Student: The target is molybdopterin converting factor from Caulobacteraceae.

Target sequence: MAVVKLFGAFAETAGWRDAEIDAATLDALRQVLVADHPGLVDRLDHPSTFVVLNGAILPPAARAGDRALTPTDEIAFGPPVSGG

Starting binder: NEELLAQIKDPVLRREAERTIREKGVSDEQAAIVLRVVLAHPEVHDQVVVALEYAADARRKGRPFTLTVAN

Predicted complex (target, then binder):
């Protein structure tokens, strides 16, 4: 299970800030988050979304969906400054 | 950090970054790390506020803070 942290409106939509989620890849994690919180469907894959894996910001080119996650991984999601 | 903040050209983004540093309890060292990373990587510049919040979360939890950009 990876540790997931949500910031800003992502946390507000999900109703939590931290969770352990069982997902083997980034795509699987995203699918779990969308299934549990449909309001995140467009934001989690958006190029401007803040995505950090173990202290490294993942720009869109680094977000391959088959990227493996391990139980020690920490991944954070959050929105950019402009809400629009 | 005044000099680094002045390099953010978008006045809305700069104002929000300043407010976040002040209100969320980001240390001067953490703010410098975030600002330098974001300024060096234009593709993530609009993420500066949430990156500062990420730093503040690490500080609140007593965890070391590092930030880089992958690839």
């Amino acid at each position: 299970m990876a540790v997931v942290k949500l910031f800003g409106a992502f946390a507000e939509t999900a109703g939590w800030r931290d969770a352990e989620i069982d997902a083997a890849t980034l795509d699987a994690l995203r699918q779990v988050l969308v299934a549990d919180h449909p309001g995140l469907v467009d934001r989690l894959d958006h190029p401007s979304t803040f995505v950090v894996l173990n202290g490294a910001i993942l720009p869109p080119a680094a977000r391959a969906g088959d990227r493996a996650l391990t139980p020690t991984d920490e991944i954070a999601f959050g929105p950019p400054v402009s809400g629009g | 950090n005044e000099e680094l903040l002045a390099q953010i050209k978008d006045p809305v983004l700069r104002r929000e970054a300043e407010r976040t540093i002040r209100e969320k309890g980001v240390s001067d060292e953490q703010a410098a790390i975030v600002l330098r990373v974001v300024l060096a990587h234009p593709e993530v510049h609009d993420q500066v506020v949430v990156a500062l919040e990420y730093a503040a979360d690490a500080r609140r939890k007593g965890r070391p803070f590092t930030l880089t950009v992958a690839n």

All structures and effects on binding here are computed predictions, not measurements.

Suppose Gln47Glu/Val50Phe/Thr66His were introduced into the binder. Its Gln47 rests on target Phe50, Val50 meets target Phe7, Phe50 and Gly78, and Thr66 grazes target Gly55. What would happen to predicted binding?

Tutor: It would probably weaken, so the starting design remains the current lead. Glu47 gains a salt bridge to target Arg63, and the new phenylalanine reaches more of the target, but binder Ala51 and Tyr54 lose contact with target Phe50. The bulky ring may displace its neighbours.

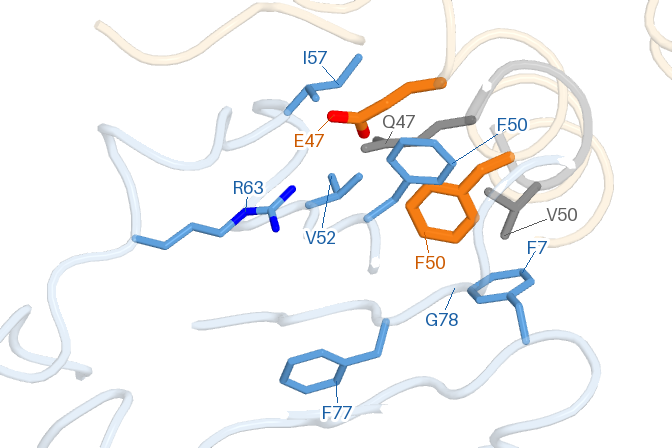
Val50Phe and Gln47Glu, with old side chains gray and new ones orange, near target Phe7, Phe50 and Arg63 in blue. Dashes in these pictures mark polar contacts in a single prediction; some don't hold up in repeat predictions, and the text doesn't count them.

Student: Binder Arg63, in a loop, pairs with target Glu74 but sits near target Lys5. Could changing it along with Gln47, as Gln47Asn/Arg63Glu, cost the binder some of its predicted grip?

Tutor: No, the modelled grip tightens, and this mutant becomes the current lead. Asn47 keeps touching target Phe50 and hydrogen-bonds to the backbone of target Ser48. Glu63 forms a salt bridge with target Lys5, though it lies near the like-charged Glu74. Either new bond could explain the gain.

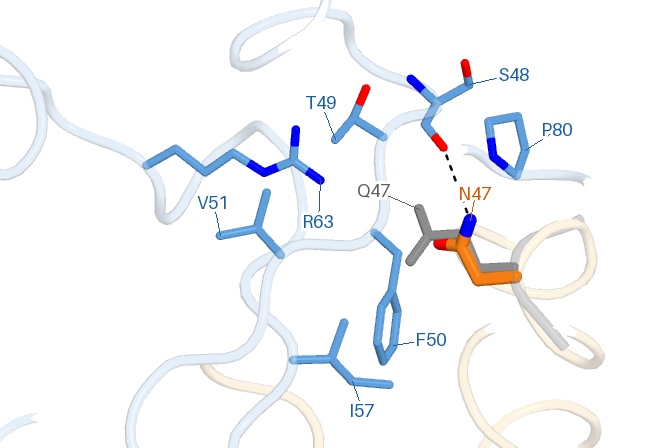
Gln47Asn beside target Ser48, Thr49 and Phe50.

Student: Does Val49Glu/Glu63Arg weaken or strengthen predicted binding? Binder Val49, in the fourth helix, has no steady contact in the current lead, while Glu63 pairs with target Lys5.

Tutor: It weakens predicted binding, and the lead stands. Glu49 only brushes target Val81, while Arg63 puts a positive charge beside target Lys5. Trading attraction for repulsion is a plausible cause.

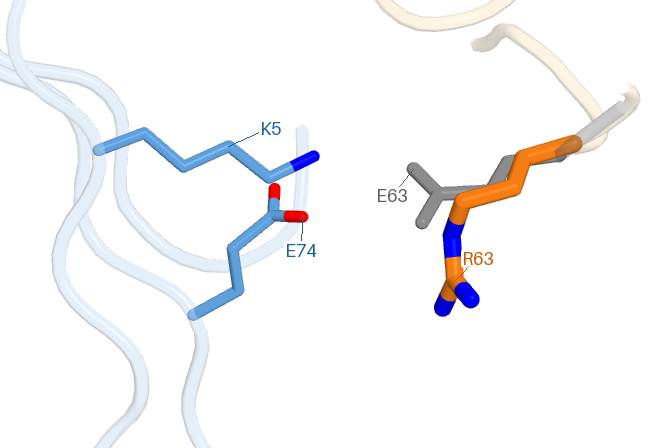
Glu63Arg with target Lys5 and Glu74.

Student: Would Asn47Arg/Val50Ala/Leu67Ser be expected to bind better or worse than the current lead? Binder Asn47 bonds to target Ser48, Val50 lies against both target phenylalanines, and loop residue Leu67 leans on target Ile57.

Tutor: Far worse, by prediction. The binder cannot be placed on the target with confidence, so there are no new contacts to interpret. Stripping down two hydrophobic side chains while replacing a hydrogen-bonding one may remove too much at once.

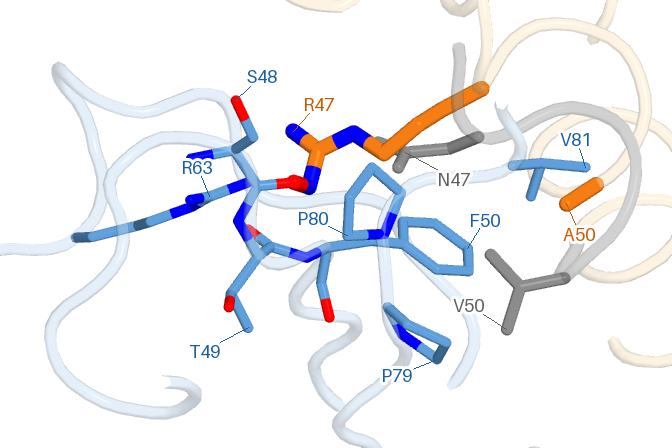
Asn47Arg and Val50Ala with target Ser48, Phe50 and Pro80.

Student: Suppose the binder carried Asn47Ile/Ala51Asp, replacing two fourth-helix residues that touch target Phe50. What would happen?

Tutor: Binding is predicted to weaken. Ile47 touches target Phe50, Ile57 and Pro80, but its side chain cannot hydrogen-bond to Ser48. Asp51 holds a charge against the target Phe50 ring, where losing surrounding water is probably costly.

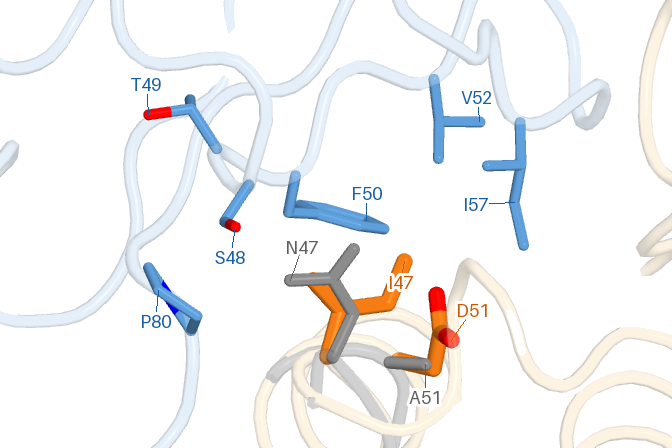
Asn47Ile and Ala51Asp near target Ser48, Phe50 and Ile57.

Student: Val12 and Glu16, in the binder's second helix, make no steady target contact. Could Val12Arg/Glu16Met loosen the modelled grip?

Tutor: No, it is predicted to tighten, and both mutations join the current lead. Arg12 hydrogen-bonds to the backbone of target Ser82, and Met16 settles against target Val81. These long side chains seem to extend the interface along the target's tail, though their contributions cannot be separated.

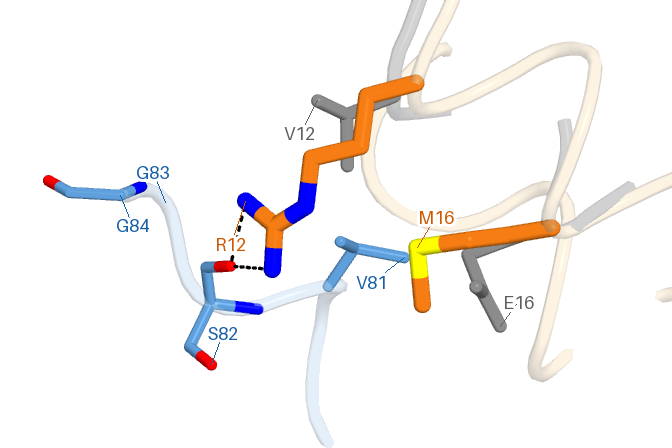
Val12Arg and Glu16Met beside target Val81 through Gly84.

Student: Does Glu63Lys/Asn71Asp weaken or strengthen computed binding? Binder Glu63 has its bridge to target Lys5, and the terminal Asn71 just grazes target Ala62.

Tutor: Computed binding weakens. Lys63 faces target Lys5 with a like charge, and Asp71 has no lasting contact. The lost salt bridge is the likelier cause, echoing the arginine at this position.

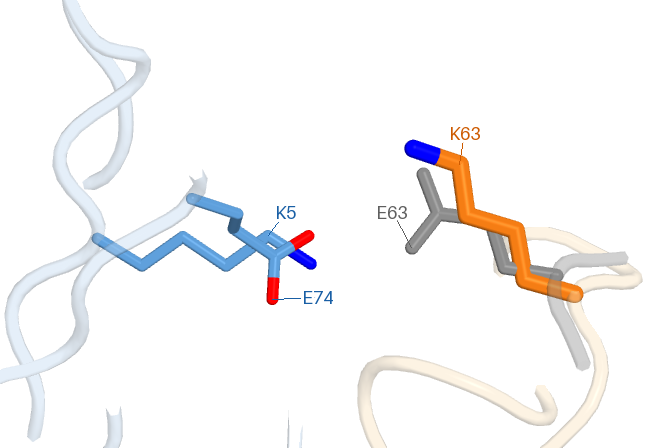
Glu63Lys with target Lys5 and Glu74.

Student: Would Ala51Leu/Glu63Lys fare better or worse than the current lead? It combines that charge reversal with a larger residue where binder Ala51 meets target Phe50.

Tutor: Its predicted binding is far worse. Leu51 adds contact with target Ile57, and Lys63 pairs with target Glu74 while still close to Lys5. However, binder Asn47 loses its bond to target Ser48, and Val50 leaves target Gly78. Leucine may wedge the helix away, compounding the charge problem.

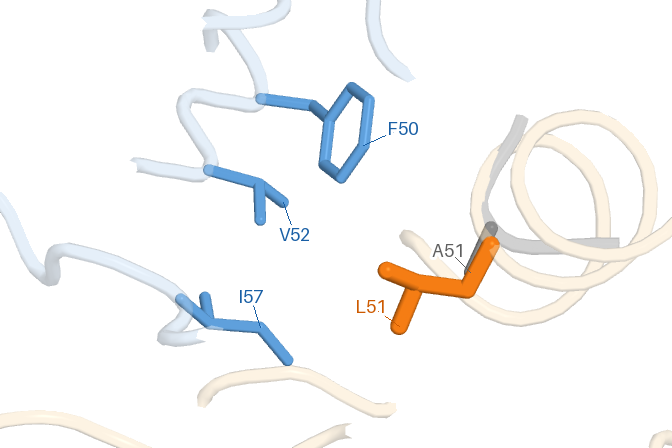
Ala51Leu near target Phe50, Val52 and Ile57.

Student: Binder Arg12 bonds to target Ser82. Tyr54, in the fourth helix, nestles among target Phe7, Phe50, Val52 and Ala76 and hydrogen-bonds to Glu74. Suppose Arg12Leu/Tyr54Trp were introduced. What would follow?

Tutor: Binding would be expected to weaken greatly. Leu12 finds no steady partner. Trp54 reaches target Gly55 but gives up Ala76 and the bond to Glu74. The larger ring probably fits this site less well, although the lost Ser82 bond may also matter.

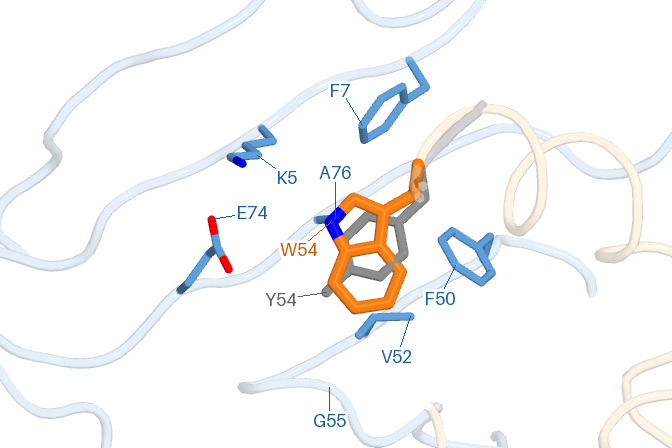
Tyr54Trp among target Phe7, Phe50, Glu74 and Ala76.

Student: Could Val50Ala/Asn71Asp cost some predicted grip? Binder Val50 covers target Phe7, Phe50 and Gly78, whereas Asn71 hardly reaches target Ala62.

Tutor: Yes, the predicted grip loosens sharply. Ala50 keeps only target Phe50, while Asp71 still skims target Ala62. Binder Arg12 also loses its bond to target Ser82, and Leu67 its contact with target Val52. Alanine likely leaves a gap in the hydrophobic centre of the interface.

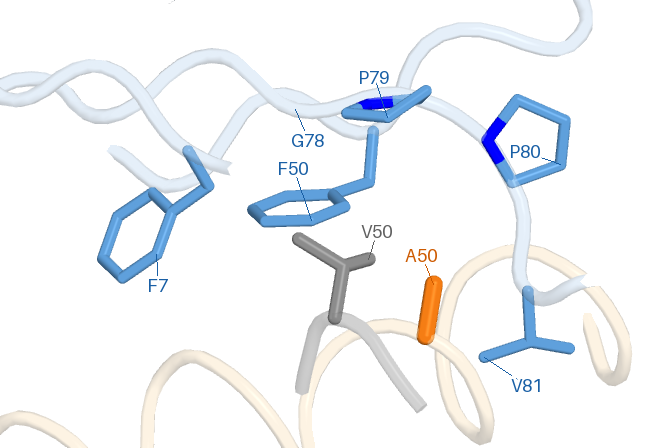
Val50Ala with target Phe7, Phe50 and Gly78.

Student: Does Asn47Tyr/Ala51Leu weaken or strengthen modelled binding? Both binder residues touch target Phe50, and Asn47 bonds to the target's Ser48 backbone.

Tutor: It weakens modelled binding greatly. Tyr47 keeps that bond and spreads over target Thr49 and Pro80, while Leu51 reaches target Ile57. Yet binder Val50 loses target Gly78, and Tyr54 loses target Phe50. The added bulk seems to win new contacts at the expense of central ones.

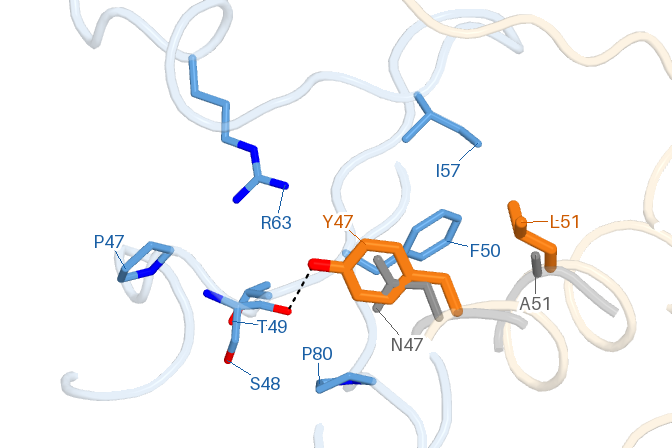
Asn47Tyr and Ala51Leu near target Ser48, Phe50, Ile57 and Pro80.

Student: Would Met16Arg/Asn47Gln be predicted to bind better or worse than the current lead? Binder Met16 lies on target Val81, and Asn47, bonded to target Ser48, would revert to its starting identity.

Tutor: Worse, according to the prediction. Arg16 still touches target Val81, and Gln47 keeps both the Ser48 bond and the Phe50 contact. Binder Arg12 loses its bond to target Ser82, perhaps because the neighbouring arginines repel, but the contacts explain little else.

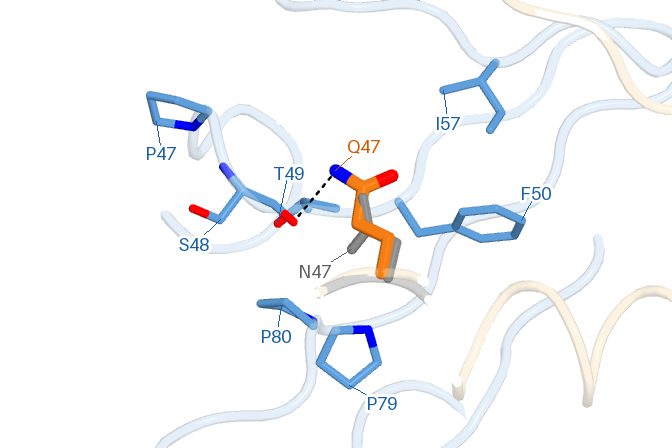
Asn47Gln beside target Ser48 and Phe50.

Student: Suppose the binder gained Glu2Asn/Gln7Arg/Asp46Asn. Its Glu2 and Gln7, in the first helix, have no steady contacts, and Asp46 shares a backbone-to-backbone hydrogen bond with target Val81. What would happen?

Tutor: Binding is expected to improve, and all three mutations pass into the current lead. Asn46 keeps the same backbone bond, and Asn2 and Arg7 find no steady partners, so the contacts do not explain the gain. The binder's net charge shifts in the positive direction, but any benefit from that is a guess.

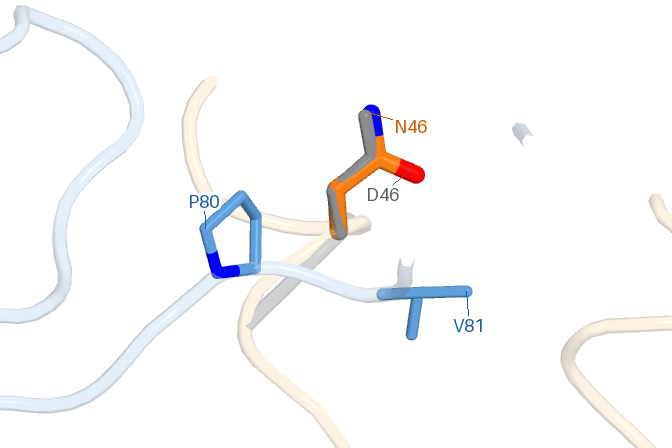
Asp46Asn next to target Pro80 and Val81.

Student: Could Tyr54Phe/Glu63Arg loosen the computed grip? Binder Tyr54 hydrogen-bonds to target Glu74, and Glu63 pairs with target Lys5.

Tutor: Yes, the computed grip loosens greatly. Phe54 preserves the ring's packing but lacks the hydroxyl that bonds to target Glu74. Arg63 bridges to that glutamate, yet brings a like charge near target Lys5. Both original polar links may matter, and this mutant cannot separate them.

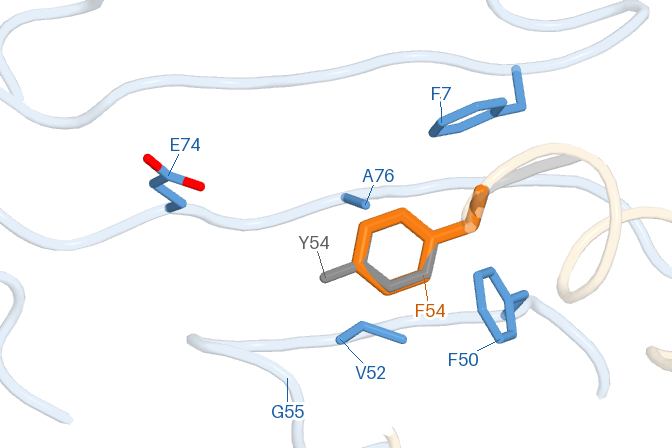
Tyr54Phe among target Phe7, Phe50, Val52 and Glu74.

Student: Does Val50Asn/Ala51Ile weaken or strengthen predicted binding? Both binder residues sit on target Phe50, with Val50 also meeting target Phe7 and Gly78.

Tutor: Predicted binding becomes much weaker. Asn50 bonds to the backbone of target Pro79 but leaves Phe7, and Ile51 adds target Ile57. Binder Asn46 and Asn47 lose their hydrogen bonds to the target backbone. A polar group in a greasy site, with extra bulk next door, probably shifts the helix.

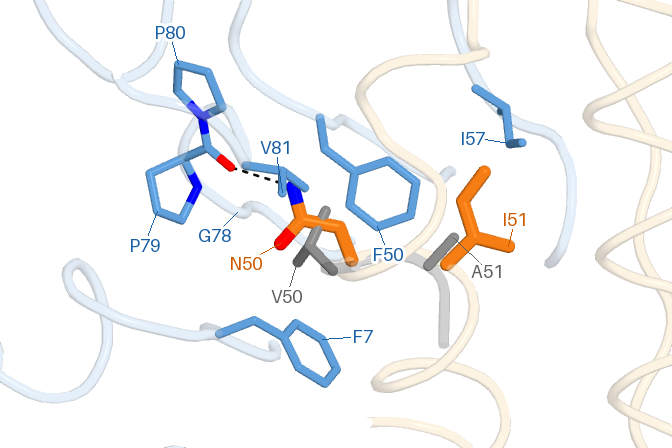
Val50Asn and Ala51Ile with target Phe7, Phe50, Ile57 and Pro79.

Student: In the binder's tail, Leu67 touches target Val52 and Ile57, and Val69 touches target Ile57 and Pro59. Would Leu67Phe/Val69Asp do better or worse than the current lead?

Tutor: It is predicted to bind far worse. Phe67 keeps target Ile57 but trades Val52 for Phe50, while Asp69 merely brushes target Ala56 and Ile57. A carboxylate likely suits this nonpolar patch poorly, though the new ring may share the blame.

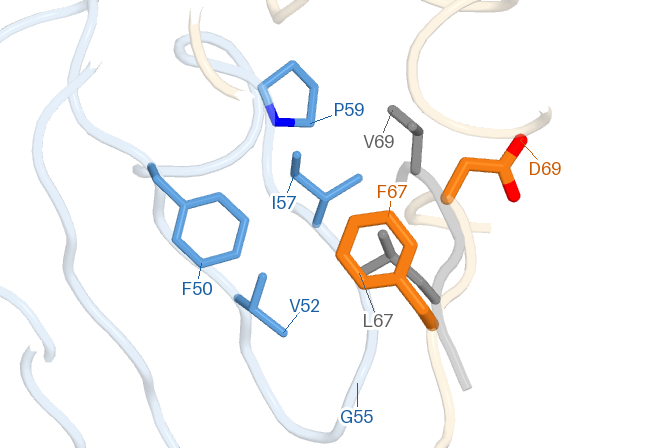
Leu67Phe and Val69Asp near target Val52, Ile57 and Pro59.

Student: Suppose Arg12Glu/Val50Thr/Glu63Arg were introduced. In the current lead, Arg12 only grazes the target's tail, Val50 meets both target phenylalanines, and Glu63 pairs with target Lys5. How would predicted binding respond?

Tutor: It would probably fall steeply. Glu12 has no steady contact, and Arg63 again sits near target Lys5 while pairing with Glu74. Thr50, like asparagine, bonds to the backbone of target Pro79 and loses Phe7. Since threonine is about valine's size, this hints that position 50 needs hydrophobicity as well as shape.

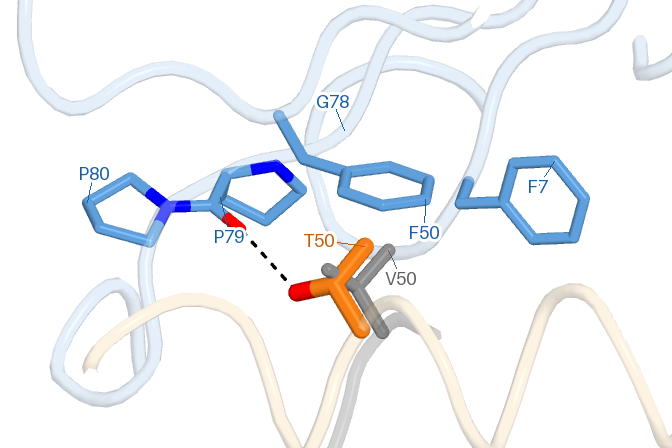
Val50Thr with target Phe7, Phe50 and Pro79.

Student: Could Ala51Arg/Leu67Ala cost some modelled grip? Binder Ala51 rests on target Phe50, and Leu67 on target Val52 and Ile57.

Tutor: Yes, the modelled grip loosens drastically, and no reliable arrangement of the complex emerges. Arginine presumably crowds a spot suited to alanine, while shortening Leu67 removes hydrophobic support.

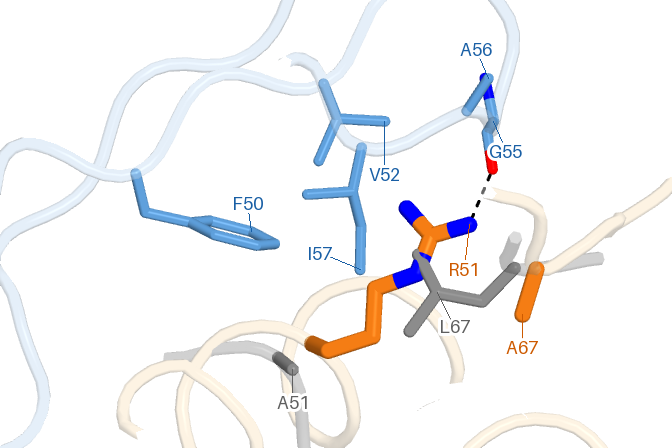
Ala51Arg and Leu67Ala with target Phe50, Val52 and Ile57.

Student: Which design comes out best overall?

Tutor: The one combining Gln47Asn/Arg63Glu, Val12Arg/Glu16Met and Glu2Asn/Gln7Arg/Asp46Asn. It is predicted to bind far better than the start, with a confidently modelled interface.

Final binder: NNELLARIKDPRLRRMAERTIREKGVSDEQAAIVLRVVLAHPEVHNNVVVALEYAADARRKGEPFTLTVAN

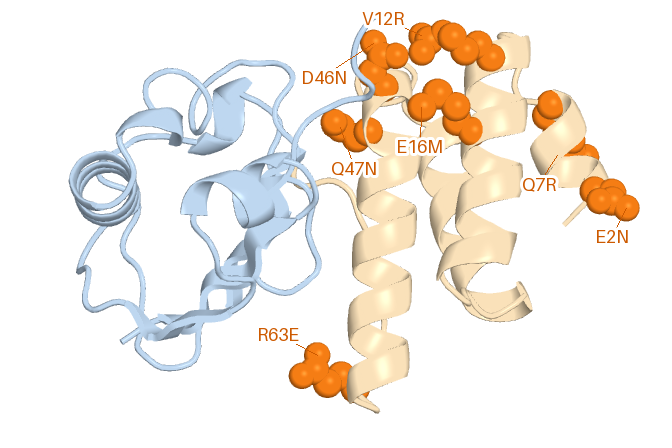
The whole final complex, with the target pale blue, the binder pale orange and side chains that differ from the start as orange spheres.

Student: So what does this target want from a binder?

Tutor: Every mutant changes several residues, so preferences at single positions are inferences. The predictions favor a helix fitted closely over target Phe7 and Phe50. On the binder, that means a medium-sized hydrophobic Val50, a small Ala51, and Tyr54, whose ring packs while its hydroxyl reaches target Glu74. A compact, polar Asn47 bonds to the target's Ser48 backbone, and an acidic Glu63 joins binder Asp57 in pairing with target Lys5.

Around that centre, they favor hydrophobic Leu67 and Val69 against target Ile57, where the binder's tail also makes backbone hydrogen bonds. Binder Leu13, Met16 and Val49 cover target Val81, which bonds to the backbone of Asn46.

They disfavor a positive charge at binder position 63, larger residues at 47 or 51, replacing Tyr54, and making position 50 smaller, bulkier or polar. They also go against trimming Leu67 or putting a charge at 69. Extra contacts seem to be of little use when they disturb the fit over the target's two phenylalanines.